The target is large ribosomal subunit protein bL20 from Thermus thermophilus: MPRAKTGVVRRRKHKKILKLAKGYWGLRSKSFRKARETLFAAGNYAYAHRKRRKRDFRRLWIVRINAACRQHGLNYSTFIHGLKKAGIEVDRKNLADLAVREPQVFAELVERAKAAQG

Our starting binder is this nanobody, numbered sequentially: EVQLVESGGGLVQPGRSLTLSCAASGFISDRYIMGWYRQAPGKQRELVAAILRTYTYYADSVKGRFTISRDNAKNSIYLQMNSLRPEDTALYYCARWRIDYTDGSPDVWGQGTQVTVSS

In silico complex, binder last:
Amino acid sequence: MPRAKTGVVRRRKHKKILKLAKGYWGLRSKSFRKARETLFAAGNYAYAHRKRRKRDFRRLWIVRINAACRQHGLNYSTFIHGLKKAGIEVDRKNLADLAVREPQVFAELVERAKAAQG
Amino acid sequence: EVQLVESGGGLVQPGRSLTLSCAASGFISDRYIMGWYRQAPGKQRELVAAILRTYTYYADSVKGRFTISRDNAKNSIYLQMNSLRPEDTALYYCARWRIDYTDGSPDVWGQGTQVTVSS
Repeated sequence: MPRAKTGVVRRRKHKKILKLAKGYWGLRSKSFRKARETLFAAGNYAYAHRKRRKRDFRRLWIVRINAACRQHGLNYSTFIHGLKKAGIEVDRKNLADLAVREPQVFAELVERAKAAQG
Repeated sequence: EVQLVESGGGLVQPGRSLTLSCAASGFISDRYIMGWYRQAPGKQRELVAAILRTYTYYADSVKGRFTISRDNAKNSIYLQMNSLRPEDTALYYCARWRIDYTDGSPDVWGQGTQVTVSS
């Protein structure tokens, strides 16, 4: 891997941390350390929040996919199983987006899933 | 056993607004997905809107015009429908999904409330 790409990414992270801490300059060394601890705690808190958010979004994506599948005469479970048998790997977010934005592509995926199951 | 009862449907002129309500018996918190389907004459049911906690979904045909909301204290959800069009004419169903079983099918349906948009 190129060293320049790795160095650029690392440097951007450090600049972001320093920018977020600037509002605490009134307490020199101690305020910088405190700002770093606050950002790390917020990062851990944000990580747990992002995991819960991902589970909630996935649940809504599944509801959307099932609703689209019902319009083609099958359900979510049958659709996902058929796609796996057909060797088609598309994640739930993209399947839900296709159902709305590209209905003809979604219909083709439904037909492939139906065909794979006999 | 949970029951969902819709109300607020009716006949309205294009461009007007309606608010649909769905009252639940046995409704147990923001751990359920709640939503609205509609079925126009001669068409299959389509998902219109859904809500889980603070996250919402809207079909593209209603986005920007309809707003789903929930009031856990009243054990109810609402669909505010603005700028109604003749194409919004349908039987509107309230639905509930369990989030601990992820097959995407509602486990409870309401009986429906008719919305008719016509001059």

Nothing here is measured in a lab: every structure and every effect is a computed prediction.

We begin with D103W, in the binder's CDR3. Its predicted effect on affinity is strongly detrimental. The aspartate only grazes target I62, N66, Y76 and S77, yet with tryptophan the binder has no reliable placement. Perhaps this spot cannot take a bulky ring, or needs the charge. The start remains our working design.

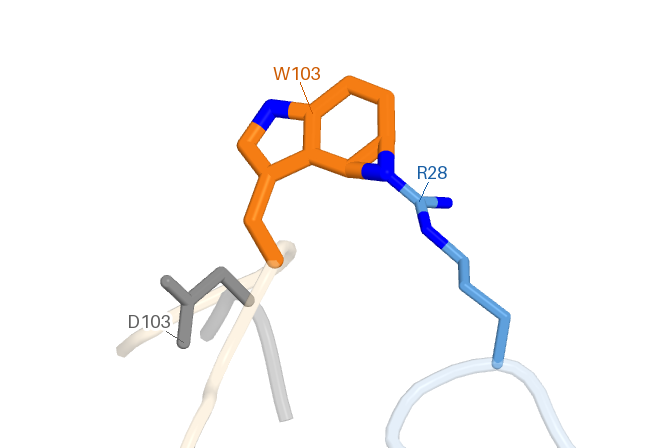
D103W near target R28, old binder overlaid on the new pose, with the old side chain gray, the new orange and target residues blue. Throughout, dashed lines are the polar contacts of just the one model drawn; the text follows the consensus of the predictions, so the two can differ.

Carrying I33W, in CDR1, the nanobody is probably a much weaker binder than the working design. Isoleucine rests against target R59 and L60, whereas the mutant finds no convincing pose. Both side chains are hydrophobic, so I suspect size and shape.

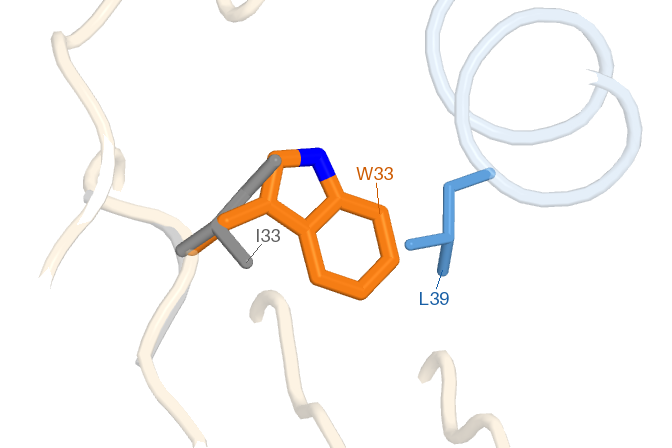
I33W near target L39, old binder overlaid on the new pose.

Under R53N, I99D and S105Q together, predicted binding is improved. In CDR2, asparagine gives up a salt bridge to target D56 but removes a positive charge beside target R59. In CDR3, aspartate loses isoleucine's packing and backbone hydrogen bond with that same arginine, while glutamine keeps serine's hydrogen bonds to target N66 and R70. Less repulsion may help, though we can't credit any single replacement. All three enter the working design.

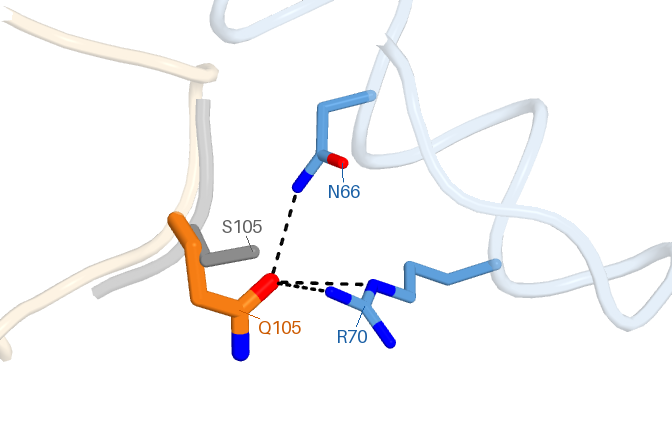
S105Q with target N66 and R70.

R31D with Q105E, versus the working design: predicted to be about equivalent. Binder position 31 keeps its backbone hydrogen bond to target R59 and gains a salt bridge to target R55. The glutamate still bonds to target N66 and pairs with R70. Lost packing at binder I33, Y55 and Y57 may offset these gains, and we keep neither replacement.

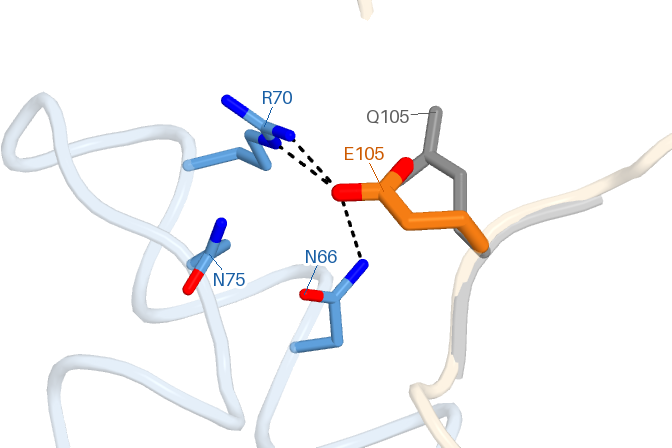
Q105E with target N66, R70 and N75.

Here is the prediction for I33E, Y55M and Y57D: binding is sharply down. Binder I33 lies against target R59, L60 and V63, Y55 against target R53, D56 and F57, and Y57 against target R64 and V100. The mutant has no dependable pose, possibly because so much nonpolar packing changes at once.

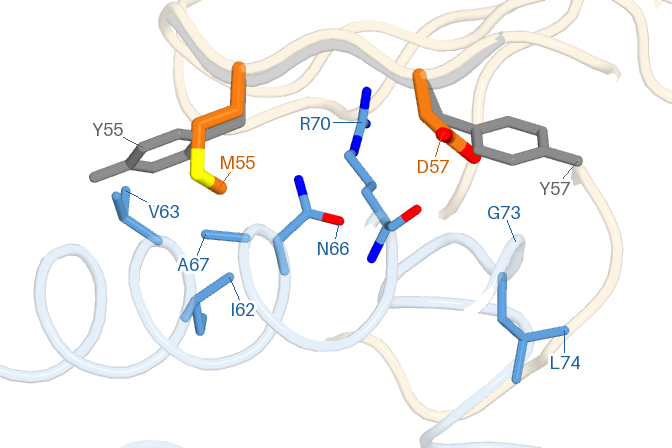
Y55M and Y57D near target V63, N66 and R70, old binder overlaid.

Next to the working design, the L52K, D103Y, G104E mutant is expected to bind far worse. No trustworthy complex emerges. Lysine would put positive charge where leucine touches target D56 and R59, and losing glycine's flexibility might disturb its backbone hydrogen bond to target N66. Binder position 103 also receives a ring again.

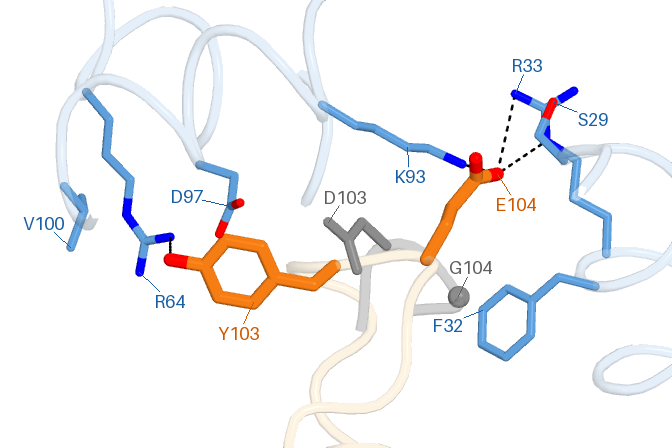
G104E and D103Y near target R64, K93 and V100, old binder overlaid.

For L52Q, W97L and D99Q, the computed effect on affinity is severely detrimental. Binder position 52 turns polar, and position 97 loses the broad ring that covers target V63, while D99 only brushes target R59 to begin with. The new pose is uncertain, so lost hydrophobic contact is just an inference.

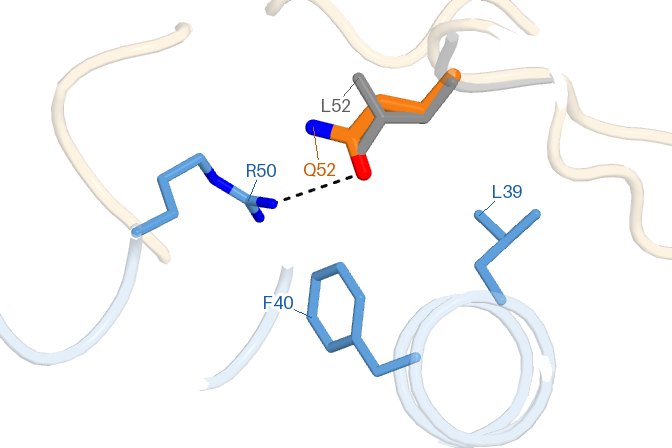
L52Q near target L39, F40 and R50, old binder overlaid.

With Y57K alone, we probably have a far weaker binder than the working design. Tyrosine leans on target R64 and V100, and with lysine the binder no longer settles convincingly. A positive side chain facing that arginine plausibly repels it.

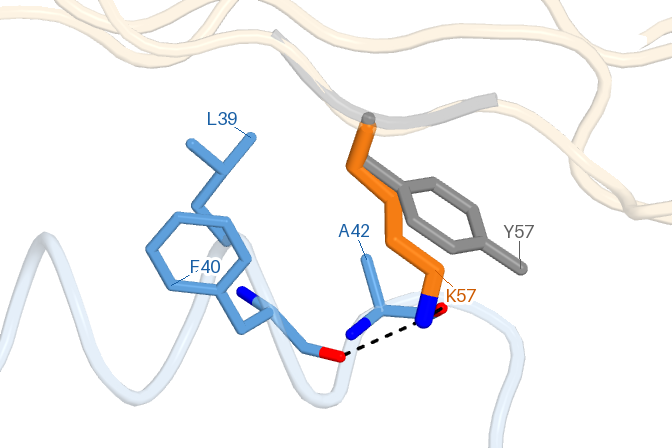
Y57K near target L39, F40 and A42, old binder overlaid.

Under Y55I, T56W and D99W, modelled binding is roughly preserved. Isoleucine retains contact with target D56 and F57, trading R53 for L60. Binder position 56 still only skims target L60, and W99 restores the backbone hydrogen bond to target R59. Even with new polar contacts elsewhere, there is no net advantage, so the working design stands.

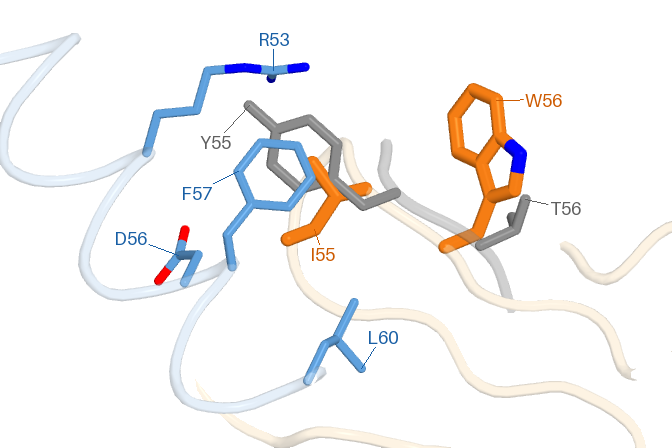
Y55I and T56W with target R53, D56, F57 and L60.

W97D, G104D and Q105Y versus the working design: much weaker, by prediction. The original residues supply packing against target V63 and hydrogen bonds to target N66 and R70. The mutant lacks a credible pose. Putting a carboxylate against valine looks costly, but any of the three could be responsible.

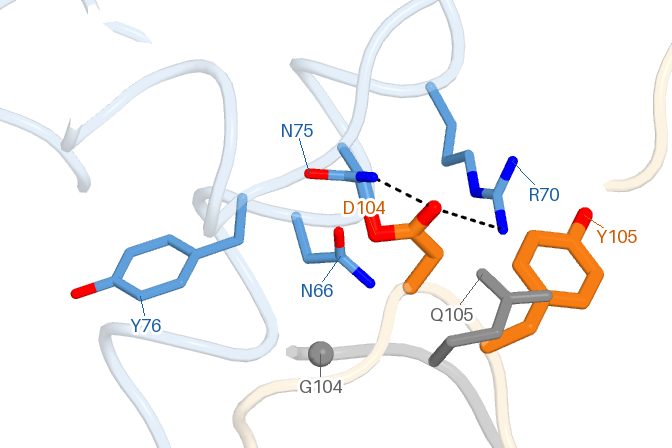
G104D and Q105Y near target N66, R70 and Y76, old binder overlaid.

The call for L52D, Y57D and D99Q is that predicted binding is about flat. Binder D52 forms a salt bridge with target R59, and binder D57 with target R64, both touching target L60. The glutamine hydrogen bonds to target R59. Acids can apparently fit here, although binder I33 and Y55 lose some packing. We carry none of these forward.

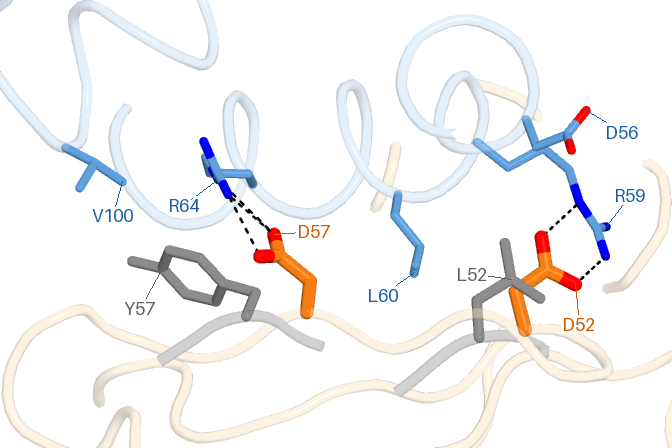
L52D and Y57D with target R59, L60 and R64.

Compared with the working design, the R31Y, I33W, L52K mutant is predicted to bind far worse. All three original residues contact target R59, and afterwards the placement is unreliable. I33W is damaging alone and may suffice here, so we learn little about its companions.

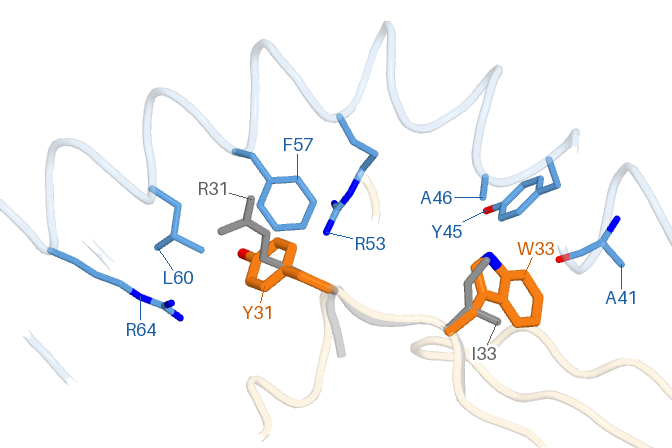
I33W and R31Y near target Y45, F57 and L60, old binder overlaid.

The expected effect of I33M, A50V and W97I on affinity is detrimental. Methionine keeps contact with target R59, L60 and V63, valine only grazes the latter two, and isoleucine still meets target V63. Packing elsewhere is both gained and lost, so the contacts don't explain the decline.

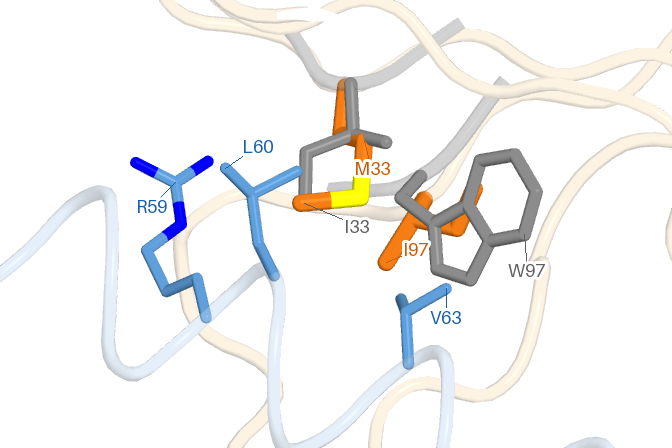
I33M and W97I with target R59, L60 and V63.

Carrying I33Y and Q105R, the nanobody probably binds much more weakly than the working design. It has no well-defined pose. Tyrosine may crowd the patch isoleucine occupies around target L60, and arginine may repel target R70, to which glutamine is hydrogen bonded.

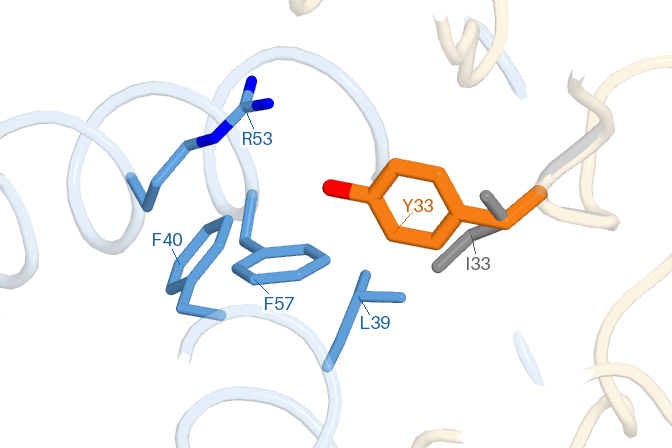
I33Y near target L39, F40, R53 and F57, old binder overlaid.

Binding under R31D, R98S and Q105E is predicted to be largely preserved. Binder positions 31 and 98 keep their backbone hydrogen bonds to target R59, which need no particular side chain. The aspartate pairs with target R52 and the glutamate with target R70, while binder Y57 leaves target V100. Such salt bridges may barely repay the cost of shedding water. The working design stays.

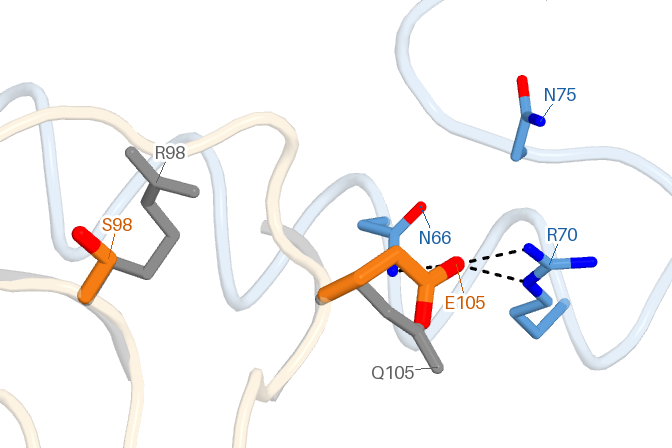
Q105E and R98S, with target N66, R70 and N75.

I33W, T56M and R98W versus the working design: predicted to be far weaker. Beforehand, binder I33 sits against target R59, L60 and V63, binder T56 just skims target L60, and binder R98 has a backbone hydrogen bond to target R59. The mutant cannot be placed with any assurance, and the bulky ring at position 33 is again my main suspect.

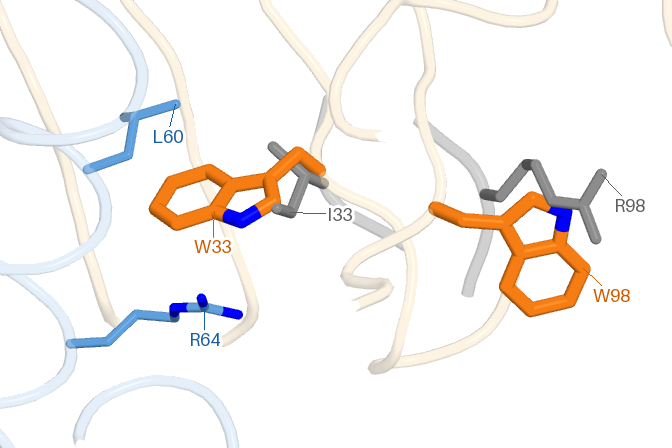
I33W and R98W near target L60 and R64, old binder overlaid.

Here is the call for Y57L: computed binding is up. Leucine stays against target R64 but exchanges V100 for L60. Binder L47 now reaches target V63, and binder Y58 gains a backbone hydrogen bond to target R64. The smaller, uncharged side chain may let its neighbours sit closer. Y57L joins the working design.

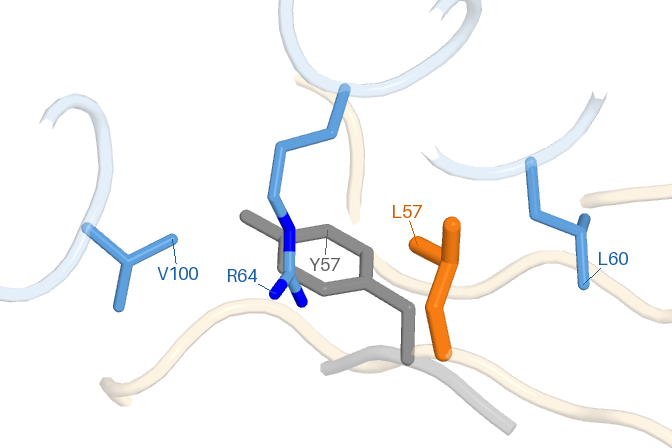
Y57L with target L60, R64 and V100.

Next to the working design, the T54E, T102G, Q105E mutant is expected to bind about equally well. Binder position 54 has no lasting contact either way, and position 102 still only brushes target I62 and Y76. Binder E105 keeps the hydrogen bond to target N66 and forms a salt bridge with target R70. New polar contacts at binder D30 and N53 may be balanced by lost packing at binder I33, Q44 and D60. We keep none of the three.

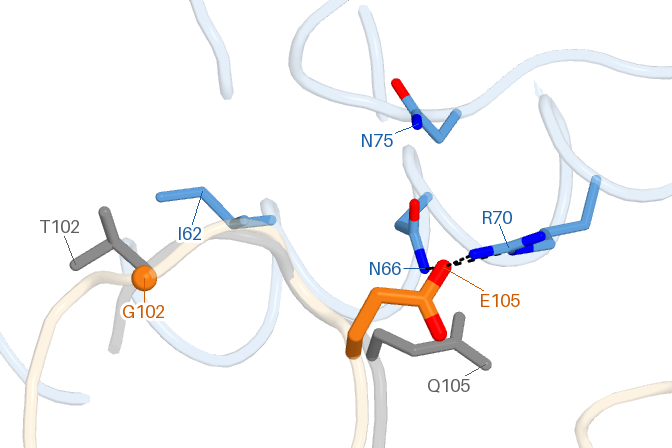
Q105E and T102G with target I62, N66, R70 and N75.

For L57D with D99I, the predicted effect on affinity is beneficial. Binder D57 gives up target L60 but stays against target R64 and adds a salt bridge to it. Position 99 returns to isoleucine, recovering its packing and backbone hydrogen bond with target R59. The binder's framework also gains contacts through Y37, Q44 and L47, while its R31, I33 and Y58 each lose some. Charge pairing and restored packing may both contribute, but we can't separate them. Both replacements enter the working design.

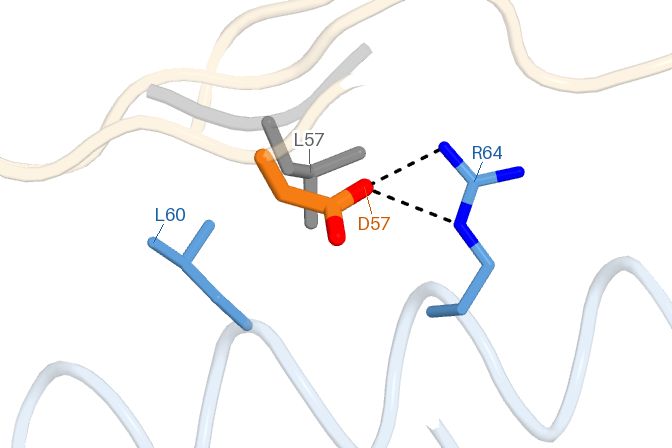
L57D with target L60 and R64.

That mutant is the best of the series, and is predicted to bind far better than the start, from which it differs by R53N, Y57D and S105Q. Here is its sequence: EVQLVESGGGLVQPGRSLTLSCAASGFISDRYIMGWYRQAPGKQRELVAAILNTYTDYADSVKGRFTISRDNAKNSIYLQMNSLRPEDTALYYCARWRIDYTDGQPDVWGQGTQVTVSS

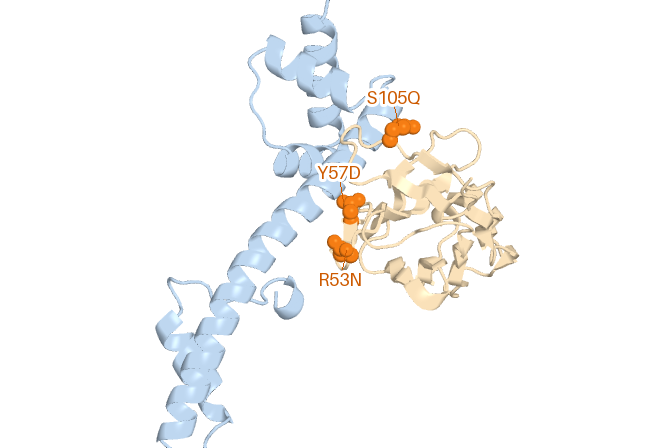
The whole final complex, with the target pale blue, the binder pale orange and the side chains that differ from the start as orange spheres.

So what does this target want? The predictions favor a binder that covers the nonpolar L60, V63 and A67 of its helical surface while accommodating the surrounding arginines. On the binder, I33, L47, L52 and W97 supply much of that cover, with tyrosine at 55 against target F57 and isoleucine at 99 against target R59. Around them, the favored combination has a neutral asparagine at 53 for target D56, aspartate or leucine at 57 for target R64, glycine at 104 for target N66, and glutamine at 105 for target N66 and R70.

The predictions argue against large rings at binder positions 33 and 103, and against lysine at 57. Every mutant that removes W97, puts an acid at 104, or adds positive charge at 52 or 105 also fares poorly, though always alongside other replacements. Acids at 31, 52 and 105 appear tolerated, but those mutants show no predicted gain, so avoid giving up packing simply to add a salt bridge.